Nanobody substitutions against ribosomal protein bS6

The target is small ribosomal subunit protein bS6 from Candidatus Acidulodesulfobacterales.

Target sequence: MTKGGILKNNIFSDINHNFPRKYETVIIINPDLDDSQYNQFIEKIKGIIVKENAEIISISDWGLRKLSYEIKKISKGRYVVIHFLAKSNVVAELERNLRNIEDCLRYQTVLFTNDLESSKEEAVNV

Starting nanobody binder, numbered sequentially along the chain: EVQLVESGGGLVQPGGSLRLSCAASGSISNVLTKAWYRQAPGKGRELVAGINNNGITYYADSVKGRFTISRDNAKNTLYLQMNSLRPEDTAVYYCAFLLYRRSVNLYRRYWGQGTLVTVSS

Predicted structure:
């Protein structure tokens, strides 16, 4: 197997918006939500993802963490990490909704590809 | 290779119930999600319900409270309990497994052939 760019970089150089990819969205949530309000927030996010025919791979609650910088005079937030398989339009719709949710302090979505994020026996195209 | 076979579809009156089954066989490893999709005539295929490997479930809004996804990992079987059926639930229902193929570092979704559910008013 050569180190030629064709084999190593085909996925990055030829990204197609029409097929699903794994995404990671990190959400920082108002720490003052009670359990019922938190569950309603999570169910709303699940609904947005599912409406666009995306599948939820995992939802991880990382709990309360101190923020490195205050957001709306809040110094702690509840971190949730969601992995989902979706087409790129789902990310735009999810982030549009998150922007309009008052209890969502911050959000960030990154593409989570096996070529960049090998963690077990995943092969990495280098 | 993974093979999925759906069963349990049929004709039912509005308000009735059906239970769909999806039997999986073959090399089943590293399953990330298991899901039911449906496709009504002239429409696109839509996600109905899913369950991840940790048991987190998710549902389309149109079926929440009426449908329940479940699994039996020992039997490699996925279920969809459909209650309070409506004419708009009429569709071909497909089972889908999303696997991570470690040897080739790829995600792959396998589909069954589908089972027809008809809710006749």
């Amino acid at each position: 197997m050569t180190k030629g760019g064709i084999l190593k970089n085909n996925i990055f150089s030829d990204i197609n918006h029409n097929f699903p990819r794994k995404y990671e969205t990190v959400i920082i949530i108002n720490p003052d939500l009670d359990d019922s309000q938190y569950n309603q927030f999570i169910e709303k996010i699940k609904g947005i993802i599912v409406k666009e025919n995306a599948e939820i791979i995992s939802i991880s609650d990382w709990g309360l963490r101190k923020l490195s910088y205050e957001i709306k005079k809040i110094s702690k937030g509840r971190y949730v990490v969601i992995h989902f398989l979706a087409k790129s339009n789902v990310v735009a719709e999810l982030e549009r909704n998150l922007r309009n949710i008052e209890d969502c302090l911050r959000y960030q979505t990154v593409l989570f590809t096996n070529d960049l994020e090998s963690s077990k026996e995943e092969a990495v195209n280098v | 290779e993974v093979q999925l076979v759906e069963s349990g579809g049929g004709l039912v009156q509005p308000g009735g119930s059906l239970r769909l089954s999806c039997a999986a066989s073959g090399s089943i490893s590293n399953v990330l999600t298991k899901a039911w999709y449906r496709q009504a005539p002239g429409k696109g295929r839509e996600l109905v319900a899913g369950i991840n490997n940790n048991g987190i479930t998710y549902y389309a809004d149109s079926v929440k409270g009426r449908f329940t996804i479940s699994r039996d990992n020992a039997k490699n079987t996925l279920y969809l309990q459909m209650n309070s059926l409506r004419p708009e639930d009429t569709a071909v229902y497909y089972c889908a497994f999303l696997l991570y193929r470690r040897s080739v570092n790829l995600y792959r979704r396998y589909w069954g052939q589908g089972t027809l559910v008809t809710v006749s008013s």

All structures and outcomes here come from computer prediction rather than measurement.

Trial 1. Binder Asn105, in CDR3, grazes target Asp115. What does Asn105Asp do?

Prediction: The variant is far less likely to bind, by the model, and cannot be placed reliably. The added negative charge may be repelled by target Asp115 and Glu122. The starting design remains the running best.

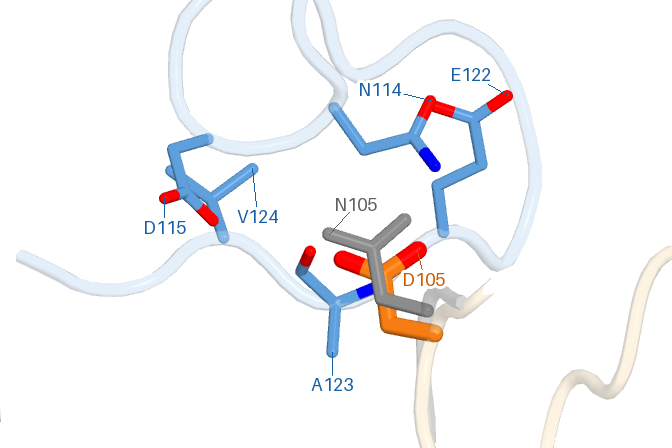
Asn105Asp overlaid on the earlier pose, with the old side chain gray, the new one orange and target residues, including Asp115 and Glu122, blue. The close-ups each come from a single predicted structure, whose polar contacts are dashed; the text follows the consensus of the predictions, so the two can differ.

Trial 2. Binder Asn53, in CDR2, has no consistent contact with the target. How does Asn53Ser fare?

Prediction: It comes out ahead and becomes the running best. Serine makes no consistent contact either, but the binder repositions: its Thr33 settles against target Glu55, and its Tyr100 leaves target Glu122. Any benefit seems indirect.

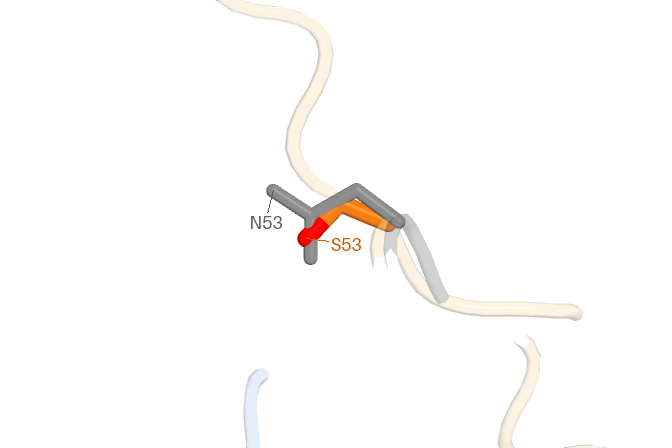
Asn53Ser, with no target residue near enough to draw.

Trial 3. Binder Thr33, in CDR1, rests against target Glu55 and hydrogen-bonds to it. What follows from Thr33Ile?

Prediction: Binding is expected to weaken sharply, with no dependable pose, so Thr33 stays. Isoleucine lacks the hydroxyl and is bulkier, which probably suits the neighboring carboxylate poorly.

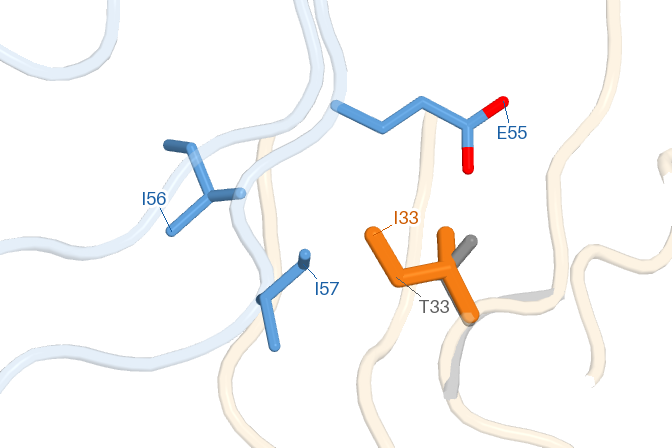
Thr33Ile overlaid on the earlier pose, beside target Glu55, Ile56 and Ile57.

Trial 4. In the binder, CDR1 Leu32 brushes target Ile57, and CDR3 Tyr107 lies against target Lys22 and Leu85. What about Leu32Arg + Tyr107Gln?

Prediction: The pair falls far behind the running best, yields no trustworthy complex and is dropped. Both substitutions bring polar groups to a partly hydrophobic surface, a plausible cost, though neither can be blamed individually.

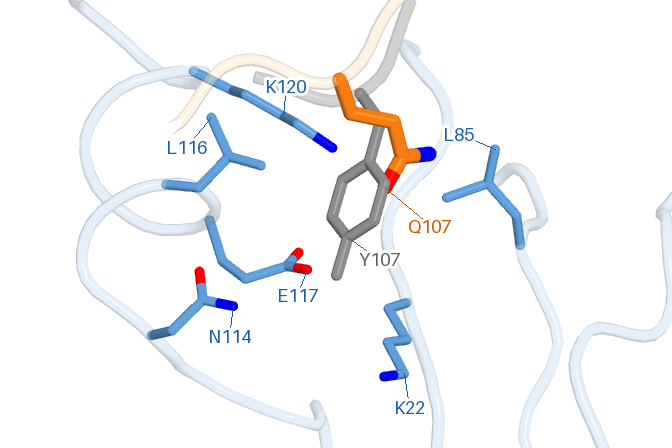
Tyr107Gln overlaid on the earlier pose, with target Lys22, Leu85 and Leu116.

Trial 5. In the running best, binder Asn105 leans on target Leu116. How does Asn105Val compare?

Prediction: It is expected to weaken binding and is not kept. Valine touches both Asp115 and Leu116 of the target, so lost contact does not explain the result. Since aspartate also fared badly, the site may prefer a neutral, polar side chain.

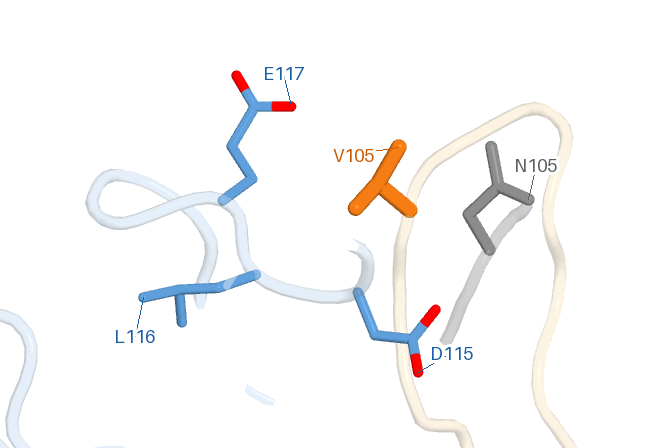
Asn105Val with target Asp115, Leu116 and Glu117.

Trial 6. Binder Asn105 still meets target Leu116, while CDR3 Arg109 forms a salt bridge with target Glu55. What does Asn105Phe + Arg109Asn do?

Prediction: The model finds binding much less likely and offers no reliable arrangement, so both are discarded. Asparagine cannot supply the salt bridge, but other replacements at 105 were costly on their own, so either substitution could be responsible.

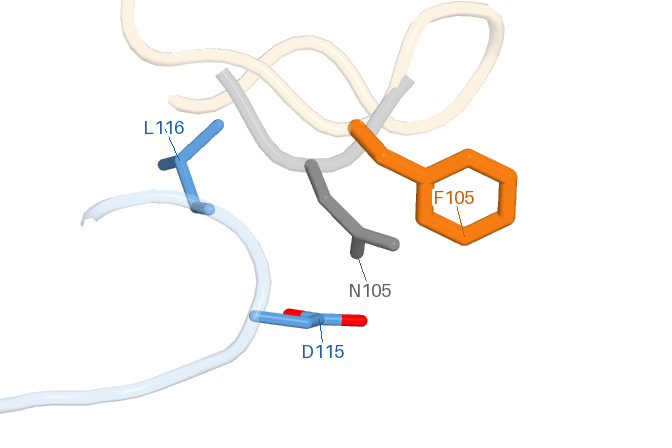
Asn105Phe overlaid on the earlier pose, near target Asp115 and Leu116.

Trial 7. Binder Tyr58, in CDR2, sits against target Val50, Glu55 and Ile56. What is the effect of Tyr58Lys?

Prediction: The variant trails the running best by a wide margin, and its placement is uncertain. A flexible, charged chain probably cannot cover Val50 and Ile56 as the ring does, and target Lys46 may repel it. Tyr58 stays.

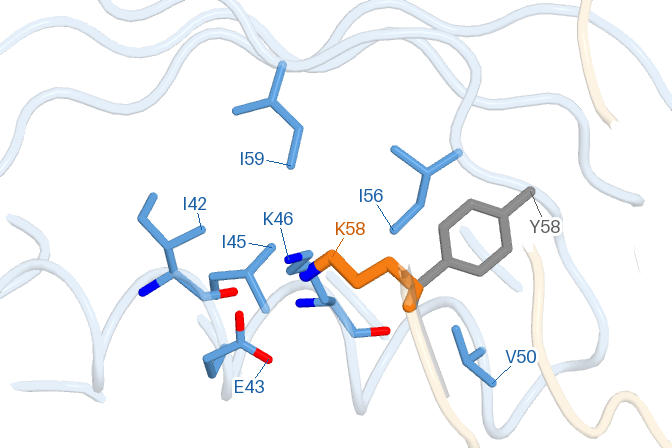
Tyr58Lys overlaid on the earlier pose, with target Lys46, Val50 and Ile56.

Trial 8. In the binder's CDR2, Thr57 hydrogen-bonds through its backbone to target Lys46, and Tyr59 just reaches target Val50. How does Thr57Ala + Tyr59Pro fare?

Prediction: It comes out behind and is set aside. Both contacts survive, and binder Tyr58 gains a hydrogen bond to target Glu55 as the binder moves, so the contacts leave the loss unexplained. Proline might strain the backbone, but its effect is not isolated.

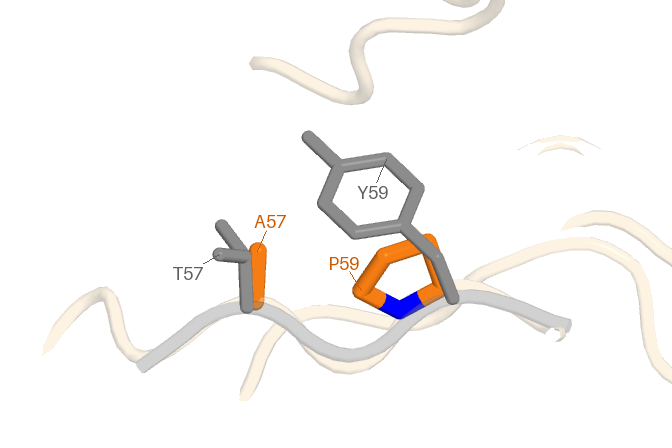
Thr57Ala + Tyr59Pro, with no target residue close enough to show.

Trial 9. Binder Asn52, in CDR2, touches target Ile57 and hydrogen-bonds to its backbone. What happens with Asn52Thr?

Prediction: Modelled binding strengthens, making this the running best. Threonine gives up that bond but nestles against target Ile56 and Ile57. In the adjusted pose, binder Thr33 trades its hydrogen bond with target Glu55 for one to the target's Ile56 backbone. A compact side chain with a methyl group may fit this strand better.

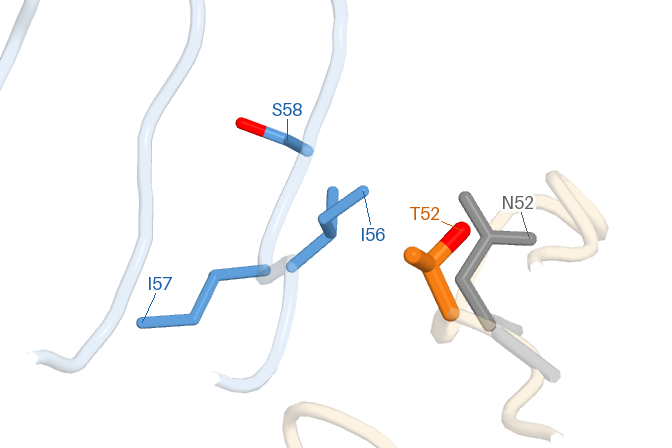
Asn52Thr with target Ile56, Ile57 and Ser58.

Trial 10. Binder Thr57 keeps its backbone bond to target Lys46, and CDR3 Leu98 contacts target Leu85. What does Thr57Ser + Leu98Tyr bring?

Prediction: The pair is more likely to bind, by the model, and joins the running best. Ser57 retains the bond, while Tyr98 spans target Leu85 and Leu116. The binder resettles: its Leu32 reaches Leu85, its Tyr107 leaves Lys22 and Leu85, and its Thr33 bonds to Glu55 again and touches target Ile57. Wider hydrophobic coverage may help, though the credit cannot be divided between the substitutions.

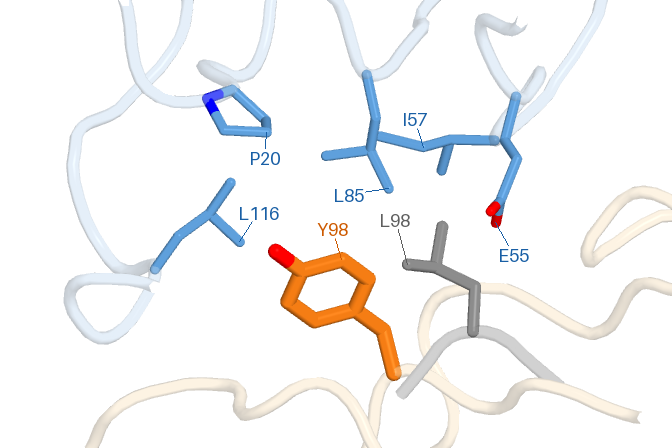
Leu98Tyr with target Pro20, Leu85 and Leu116.

Trial 11. Binder Tyr107 now rests on target Asp115 and pairs its backbone with those of target Asp115 and Glu117. What about Tyr107Phe?

Prediction: The two come out about level, and the running best keeps tyrosine. Phenylalanine preserves these contacts, suggesting that the hydroxyl is dispensable. Binder Arg108 loses its salt bridge to Glu117 at no evident cost.

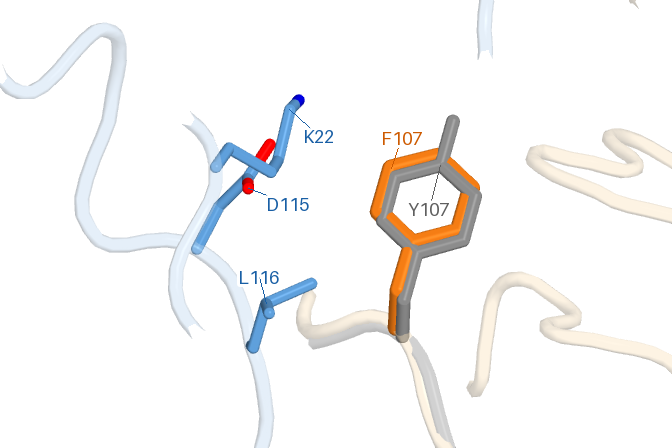
Tyr107Phe with target Lys22, Asp115 and Leu116.

Trial 12. Binder Arg108, in CDR3, lies along target Glu117 and forms a salt bridge with it. How does Arg108Phe compare?

Prediction: It is expected to weaken binding, so arginine stays. Phenylalanine finds no lasting partner, and as the binder moves, its Leu32 loses target Ile57 and Leu85 and its Tyr98 loses target Leu116. Because the salt bridge seemed expendable in the previous trial, this wider disruption may matter more.

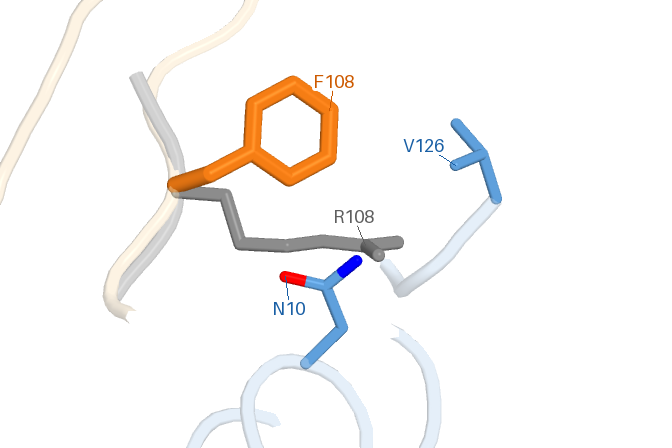
Arg108Phe with the old binder overlaid on the new pose, near target Asn10 and Val126.

Trial 13. Binder Ser53 now hydrogen-bonds to the backbone of target Ile57, including through its own backbone. What does Ser53Arg do?

Prediction: Modelled binding is essentially unchanged, and serine is retained. Arginine keeps the backbone pairing, leans on Ile57 and hydrogen-bonds to target Ser119. The binder moves, gaining contact with target Ser58 and Pro20, while its Tyr98 leaves target Leu116 and its Leu106 leaves Asp115 and Leu116. These gains and losses may cancel.

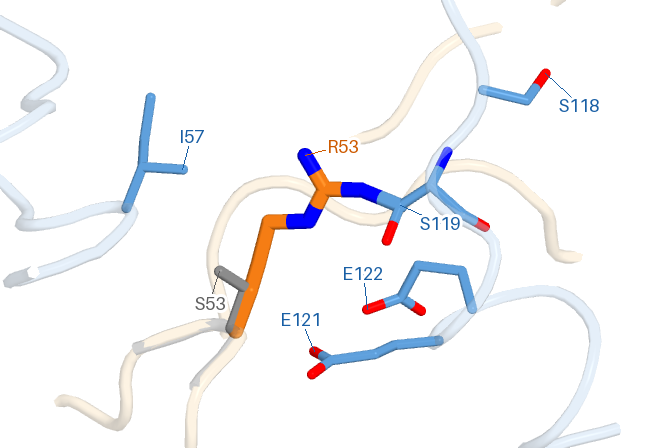
Ser53Arg with the old binder overlaid on the new pose, near target Ile57, Ser119 and Glu122.

Trial 14. In the binder's CDR1, Leu32 contacts target Lys22, Ile57 and Leu85, and Ala35 touches target Glu55. What follows from Leu32Gly + Ala35Ser?

Prediction: The pair comes out behind and is not adopted. Ser35 hydrogen-bonds to Glu55, but Gly32 holds no contact. Binder Thr33 slips off Ile57 and Leu85 and swaps its Glu55 bond for one to the target's Ile56 backbone. Lost hydrophobic contact is a likely cause, although neither substitution is tested alone.

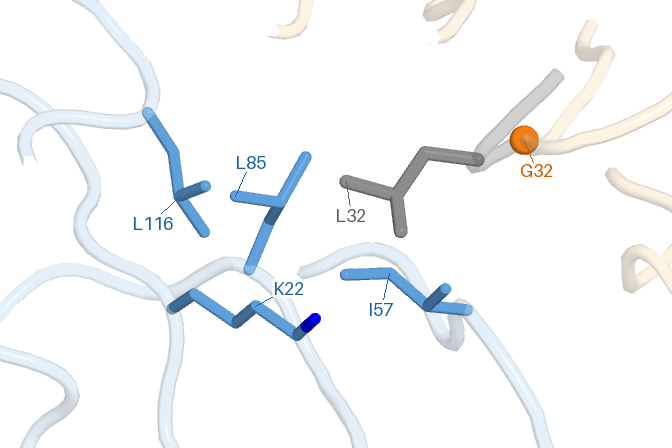
Leu32Gly with target Lys22, Ile57 and Leu85.

Trial 15. Binder Thr52 fits against target Ile56, Ile57 and Ser58. How does Thr52Trp fare?

Prediction: Binding becomes far less likely, by the model, with no credible pose, so threonine stays. The indole is probably too large for a spot that accommodates asparagine and threonine.

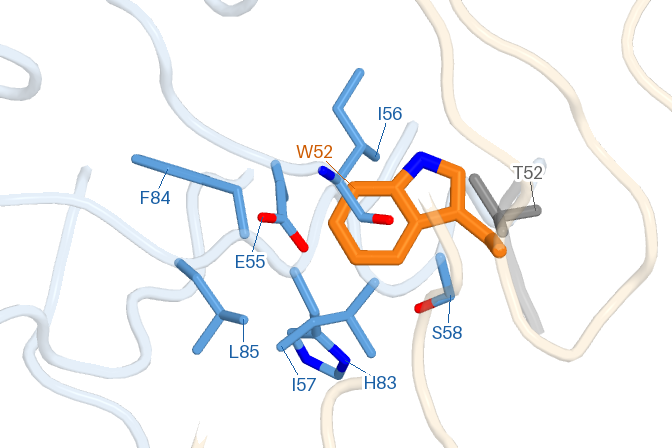
Thr52Trp overlaid on the earlier pose, with target Ile56, Ile57 and Ser58.

The overall best is the design from trial 10, carrying Asn52Thr + Asn53Ser + Thr57Ser + Leu98Tyr. It comes out far ahead of the start in the prediction, and its interface is modelled with confidence.

Final sequence: EVQLVESGGGLVQPGGSLRLSCAASGSISNVLTKAWYRQAPGKGRELVAGITSNGISYYADSVKGRFTISRDNAKNTLYLQMNSLRPEDTAVYYCAFYLYRRSVNLYRRYWGQGTLVTVSS

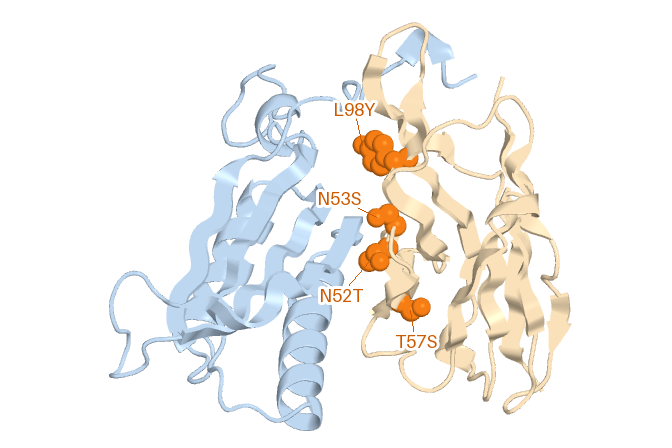
The whole final complex, with the target pale blue, the binder pale orange and the side chains that differ from the start as orange spheres.

Against this target, the predictions favor a close fit along the strand from Glu55 to Ile59. Target Glu55 is met by the hydroxyls of binder Thr33 and Tyr37 and the positive charge of Arg109. Binder position 52 suits a compact threonine, while 53 pairs through its backbone and accepts serine or arginine.

Hydrophobic coverage also appears to be favored: binder Tyr58 over target Val50 and Ile56, binder Leu32 against target Ile57 and Leu85, and binder Tyr98 across target Leu85 and Leu116. At the target's acidic Asp115 to Glu117 loop, the preferred binder has asparagine at 105, tyrosine or phenylalanine at 107 and arginine at 108.

The predictions argue against aspartate or valine at binder position 105, isoleucine at 33, tryptophan at 52, lysine at 58 and phenylalanine at 108. Replacing binder Leu32 or Arg109, or putting proline at 59, also looks risky, though that evidence comes only from paired substitutions.